Researcher: The target is small ribosomal subunit protein bS6.

Target sequence: MKYYEIVLMIHPDKSDKVKVFISNYNRFIVEKKGKVHRTEDWGRRQLAYPIKKLQKAHYILMNIELSSNYIHEVRKKIQFDNFIIRHLIMCTTKNNITPSIMMNAVKEQQQEKRLSPVTNRSLVS

Starting binder sequence: QDDEDREYYENFLEFFADVLEDPLEPISKNSGNYEYYYEAMKEILEIIYKFAKKYKLSASEIVKIAEKLEKFLKEIPEELNQ

All structures and binding effects discussed here are predictions, not measurements.

What does Y36E do in the binder's second helix?

Modeller: It scores far above the starting design and becomes the parent sequence. Neither side chain holds a steady target contact, so the effect is presumably indirect. Elsewhere, binder Glu14 gains a salt bridge to target Arg75, while the target's Met9, Trp42 and Cys91 lose some packing.

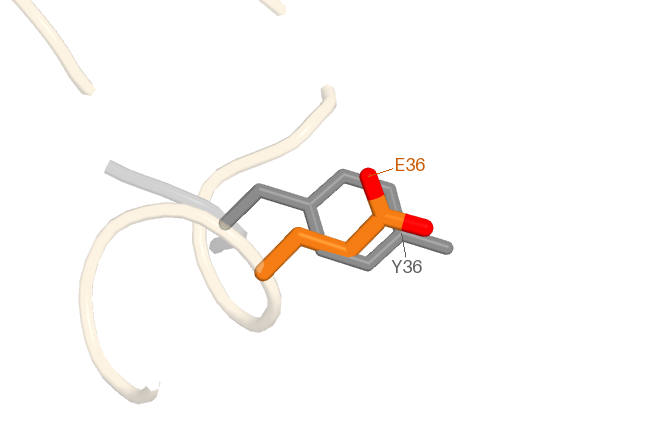
Y36E, with no target residue near enough to draw; close-ups show old side chains in gray, new ones in orange and target residues in blue. In every panel, a dashed line is a polar contact in that particular model; a bond that most other predictions lack is treated as absent in the text.

Researcher: How does F15Y/F51I fare?

Modeller: The calculation favors it, and both mutations carry forward. Binder Tyr15 rests against target Arg86 and Leu88 just as phenylalanine did, while position 51 stays off the interface. The contacts don't reveal which mutation helps.

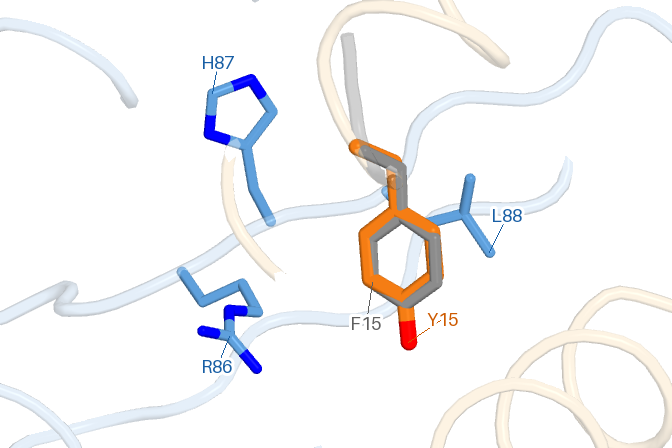
F15Y beside target Arg86, His87 and Leu88.

Researcher: What about N11W/Y15Q, both in the first helix?

Modeller: It scores far below the parent sequence, with no reliable placement on the target. Binder Asn11 had hydrogen-bonded to target Arg75 and the Ile89 backbone. Tryptophan may be too bulky there, or glutamine may poorly replace the ring lying against target Arg86 and Leu88.

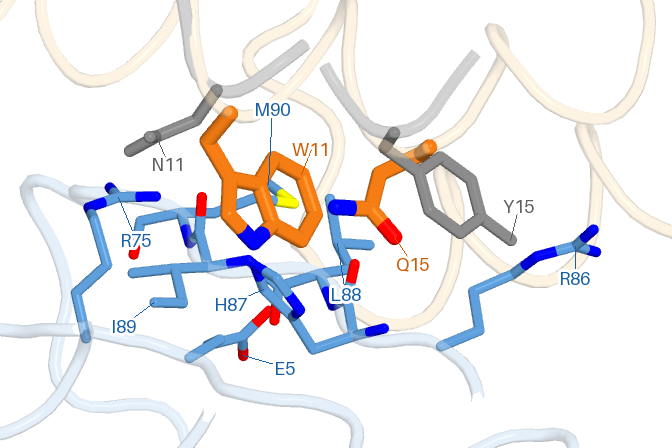
N11W/Y15Q laid onto the earlier pose, near target Arg75, Arg86, Leu88 and Ile89.

Researcher: And K64M, in the third helix?

Modeller: The calculation strongly disfavors it. Methionine keeps the lysine's packing on target Ile101 and Met102 and removes a positive charge near target Arg45, which sounds helpful. However, binder Glu14 loses its bridge to target Arg75, and the hold on target Arg86 loosens. The local contacts don't explain this.

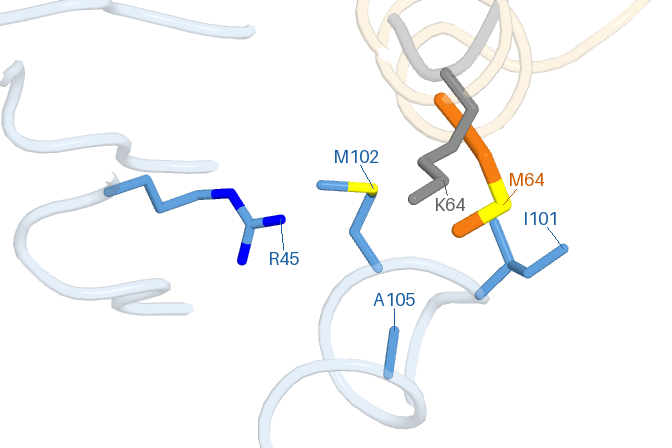
K64M with target Arg45, Ile101 and Met102.

Researcher: Where does E7L land?

Modeller: Far below the parent sequence. Glutamate only grazed target Tyr4 and Ile71, and leucine only grazes target Arg75. That arginine loses its bonds to binder Asn11 and Glu14, so the acid may help support this polar patch.

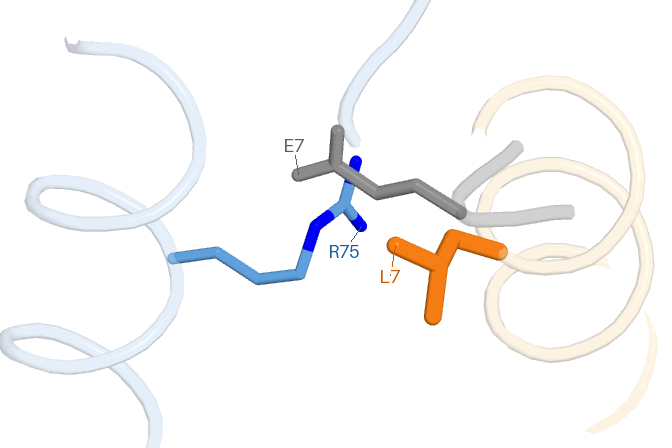
E7L near target Arg75, with the old binder laid onto the new pose.

Researcher: What happens with the charge reversal R6E?

Modeller: It is heavily disfavored by the calculation. Neither residue touches the target steadily, though binder Asn11 loses its hydrogen bond to target Arg75. Another acid in an already acidic stretch might unsettle the first helix.

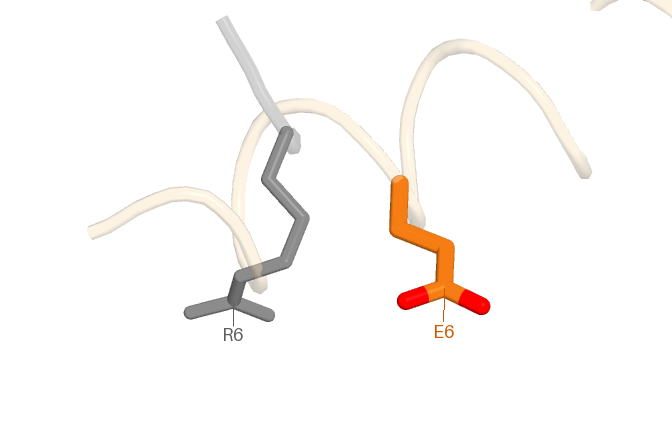
R6E, with no target residue near enough to draw.

Researcher: How does K64W compare?

Modeller: It scores far below the parent sequence. Tryptophan still lies against target Ile101 and Met102, but the binder shifts, giving up bonds to target Arg75 and Arg86. Together with the methionine result, this suggests that hydrophobic packing alone cannot replace binder Lys64.

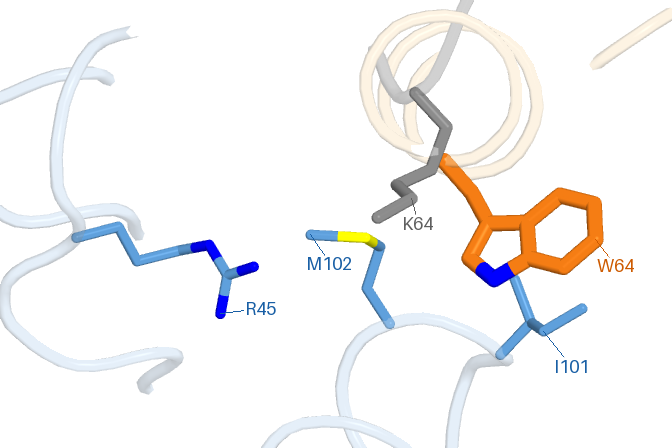
K64W with target Arg45, Ile101 and Met102.

Researcher: What comes of V19E/S60D?

Modeller: The calculation strongly disfavors it and finds no convincing pose. Binder Val19 had leaned on target Arg86, and binder Ser60 on target Trp42. Burying a charge in either place could be costly, but the two effects can't be separated.

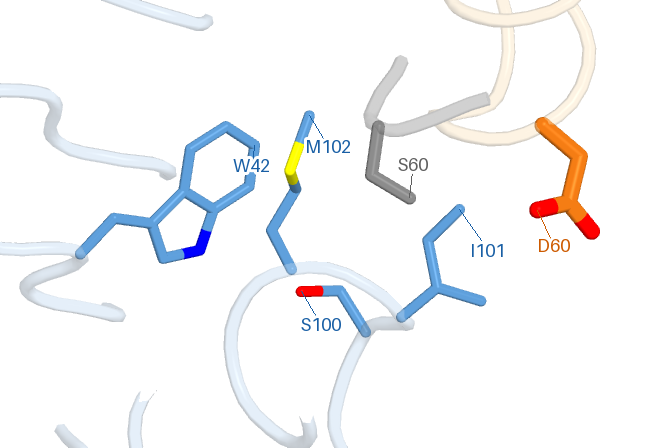
S60D laid onto the earlier pose, near target Trp42, Ile101 and Met102.

Researcher: And Y8F/P23E/E61D/K74Y?

Modeller: That design falls far below the parent sequence. Binder Phe8 extends its packing from target Met90 to Tyr4, Ile89 and Cys91, and binder Tyr74 keeps contact with target Tyr49. But binder Glu23 only brushes that ring, where proline had packed, and binder Asp61 loses a faint contact with target Ile101. Links to target Arg86 also weaken, so broader packing at one spot doesn't ensure a better design.

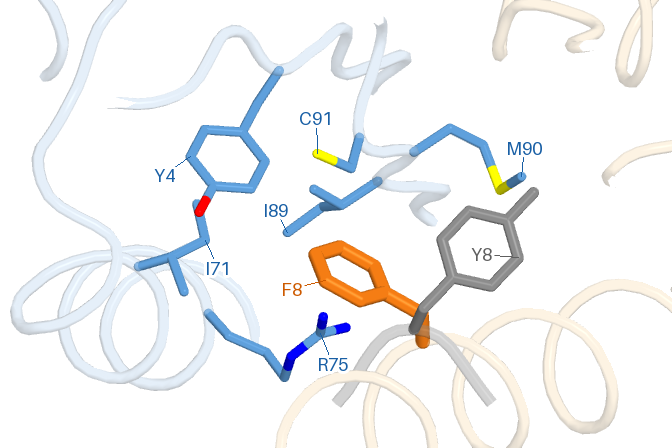
Y8F near target Tyr4, Ile89, Met90 and Cys91, with the old binder laid onto the new pose.

Researcher: What is the outcome of Y8L/K74G?

Modeller: It is strongly disfavored by the calculation. Binder residue 8 trades target Met90 for Ile89, and binder Gly74 hardly reaches target Tyr49, where lysine had packed. Binder Glu70 also loses its bridge to target Arg86. Lost packing or glycine's weak helix preference could contribute.

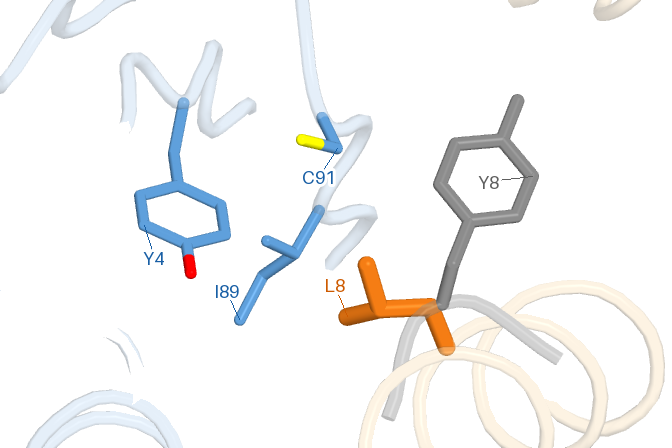
Y8L near target Tyr4, Ile89 and Cys91, with the old binder laid onto the new pose.

Researcher: How does D2P/N11R/P26D do?

Modeller: It scores above the parent sequence and replaces it. Binder Asp26 hydrogen-bonds to target Tyr49, which proline scarcely touched. Binder Arg11 gives up asparagine's hydrogen bonds and packs against target Arg75 despite their like charges, perhaps eased by binder Glu7, which takes over the salt bridge from Glu14. Position 2 stays out of contact, and no single mutation can be credited.

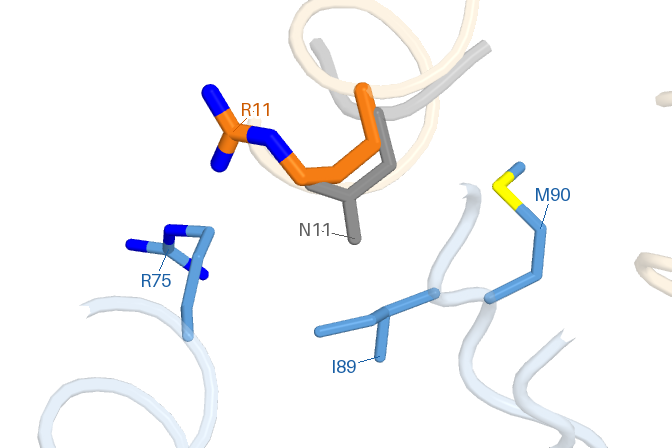
N11R with target Arg75, Ile89 and Met90.

Researcher: What about D18E/Y49V/S60A?

Modeller: The calculation disfavors it. Binder Glu18 keeps the salt bridge to target Arg86 but loses aspartate's backbone hydrogen bond. Binder Ala60 still meets target Trp42, without serine's side-chain bond to target Glu5. The binder's own residue 49 has no steady contact either way, and any of the three mutations could be responsible.

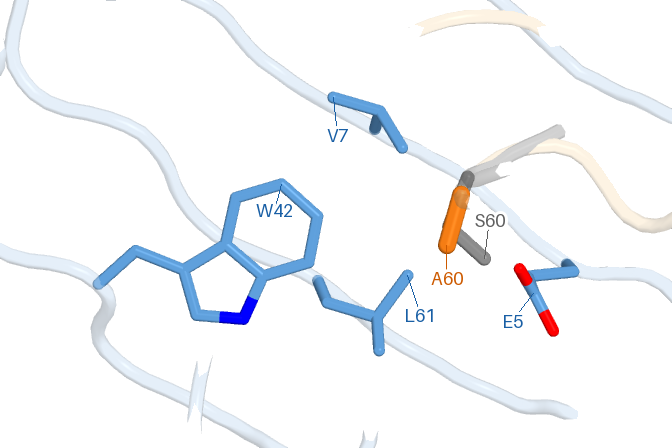
S60A with target Glu5, Val7, Trp42 and Leu61.

Researcher: Does I62L change anything?

Modeller: It scores about level with the parent sequence, which stays. Leucine covers target Leu88 and Met90 as isoleucine did, so this hydrophobic patch seems to accept either shape.

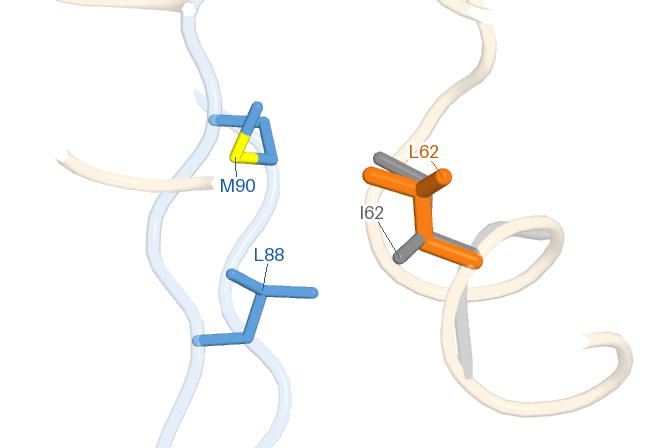
I62L against target Leu88 and Met90.

Researcher: And S31L, in a binder loop?

Modeller: The calculation is essentially indifferent, and the mutation isn't kept. Neither serine nor leucine engages the target.

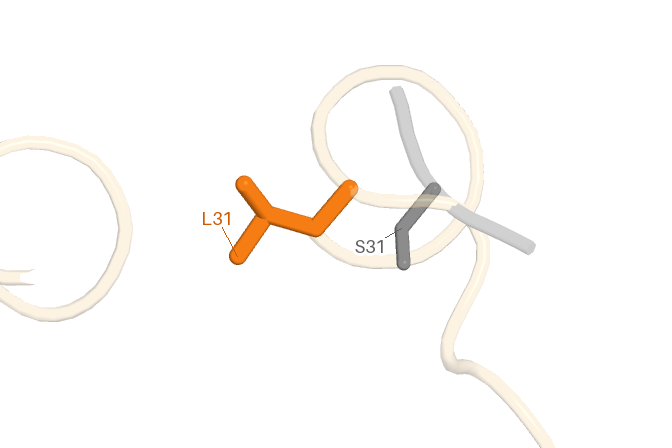
S31L, with no target residue near enough to draw.

Researcher: How does Y8L/P23L/A59L/S60E fare?

Modeller: It scores far below the parent sequence and has no dependable pose. Binder Tyr8 had packed on target Met90, and binder Pro23 on target Tyr49. Binder Ala59 and Ser60 had hydrogen-bonded to target Glu5. Larger residues may crowd that close approach, and binder Glu60 could repel the target's acid, though no cause is isolated.

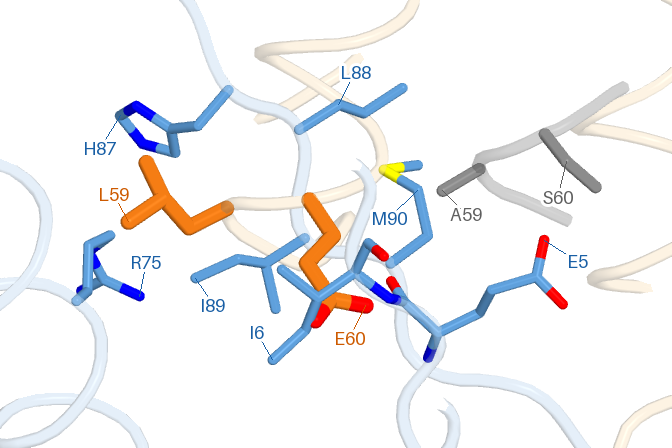
A59L/S60E laid onto the earlier pose, near target Glu5, Leu88 and Met90.

Researcher: What does K56G/E70Q do?

Modeller: It roughly ties with the parent sequence and is set aside. Binder Gln70 keeps packing on target Tyr49 but loses target Ala48 and the salt bridge to Arg86, so that bridge appears dispensable here. Binder loop position 56 makes no steady contact before or after.

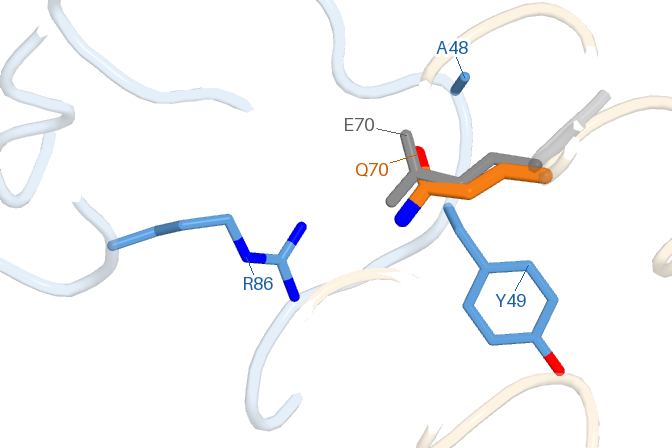
E70Q with target Ala48, Tyr49 and Arg86.

Researcher: And N33K?

Modeller: It scores much the same, leaving the parent sequence unchanged. This binder loop position has no lasting target contact with either side chain.

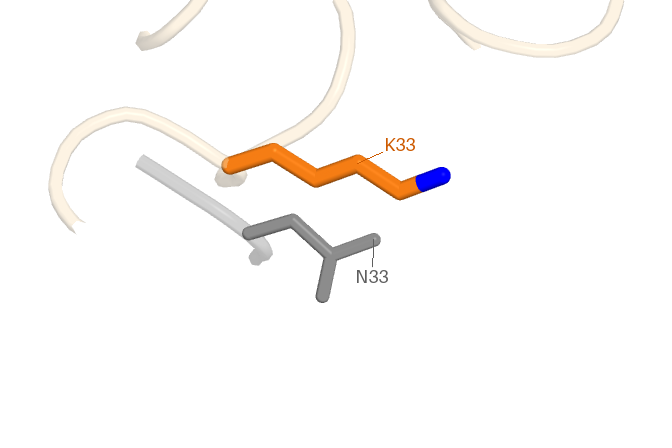
N33K, with no target residue near enough to draw.

Researcher: What about N30I/Y34P/S60A/P77K?

Modeller: The calculation favors it, making it the parent sequence. Binder Lys77 hydrogen-bonds to target Tyr49, where proline had no steady contact. Binder Ala60 keeps target Trp42 but loses both bonds to Glu5, and positions 30 and 34 remain off the interface. Binder Glu14 again replaces Glu7 in bridging to target Arg75. S60A also appeared in a disfavored design, so its own effect is unresolved.

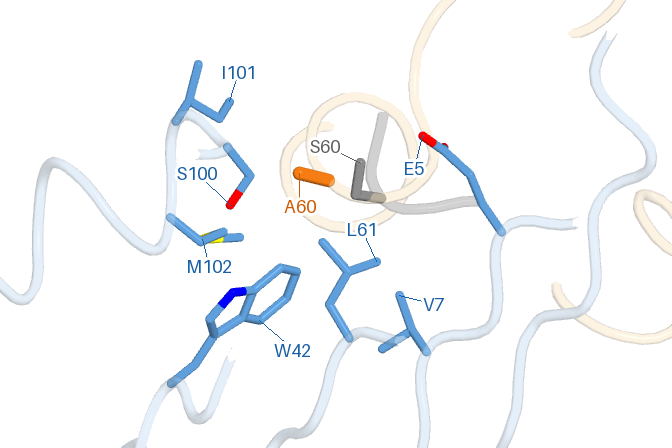
S60A with target Glu5, Trp42, Ile101 and Met102.

Researcher: How does E14T/P23Y/D26L/A59Y compare?

Modeller: It scores far below the parent sequence, with no trustworthy pose. It removes the acid paired with target Arg75 and replaces two partners of target Tyr49, binder Pro23 and Asp26. It also puts a large ring where binder Ala59 sat against target Glu5. Any of these could disrupt the fit.

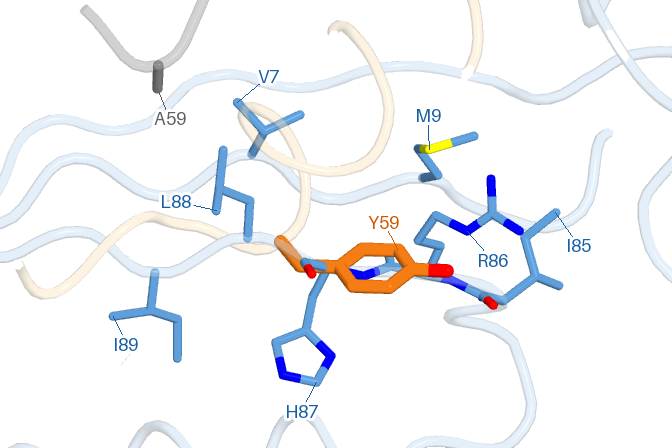
A59Y laid onto the earlier pose, near target Val7, Arg86 and Leu88.

Researcher: Which design is best overall?

Modeller: The one carrying D2P/N11R/F15Y/P26D/N30I/Y34P/Y36E/F51I/S60A/P77K. It scores far above the start, with a confidently predicted interface.

Final binder sequence: QPDEDREYYERFLEYFADVLEDPLEDISKISGNPEEYYEAMKEILEIIYKIAKKYKLSAAEIVKIAEKLEKFLKEIKEELNQ

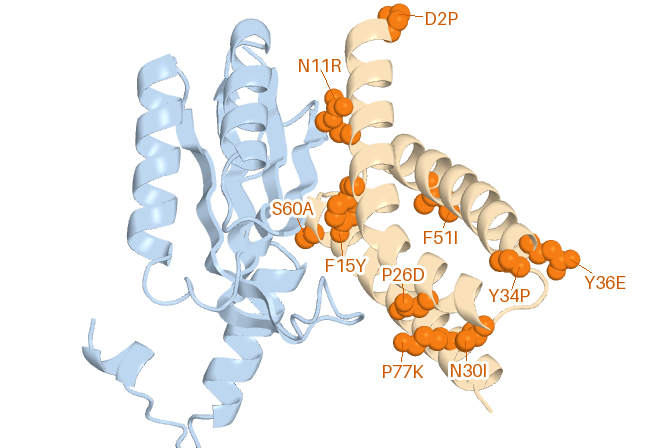
The final complex, with the target pale blue, the binder pale orange and side chains that differ from the start as orange spheres.

Researcher: What does this target want from a binder?

Modeller: The predictions favor an interface built from the first and third helices, with hydrophobic packing flanked by acids. Binder Tyr8, Tyr15 and Ile62 cover target Leu88 and Met90, with leucine equally acceptable at 62, while binder Val63 meets target Val7 and Met102. Binder Glu14, Asp18 and Glu67 pair with target Arg75, Arg86 and Arg45, respectively. Target Tyr49 takes packing from binder Pro23, Glu70 and Lys74, and hydrogen bonds from binder Asp26 and Lys77.

On the binder, the predictions favor keeping Arg6, Glu7 and Lys64, asparagine or arginine at 11, and small residues at 59 and 60, near target Glu5 and Trp42. They argue against hydrophobic replacements at 7 or 64. They also caution against bulk at 59 and acids at 60, though those appear only alongside other mutations. Positions without target contacts deserve attention too, since glutamate at 36 is strongly favored and glutamate at 6 strongly disfavored.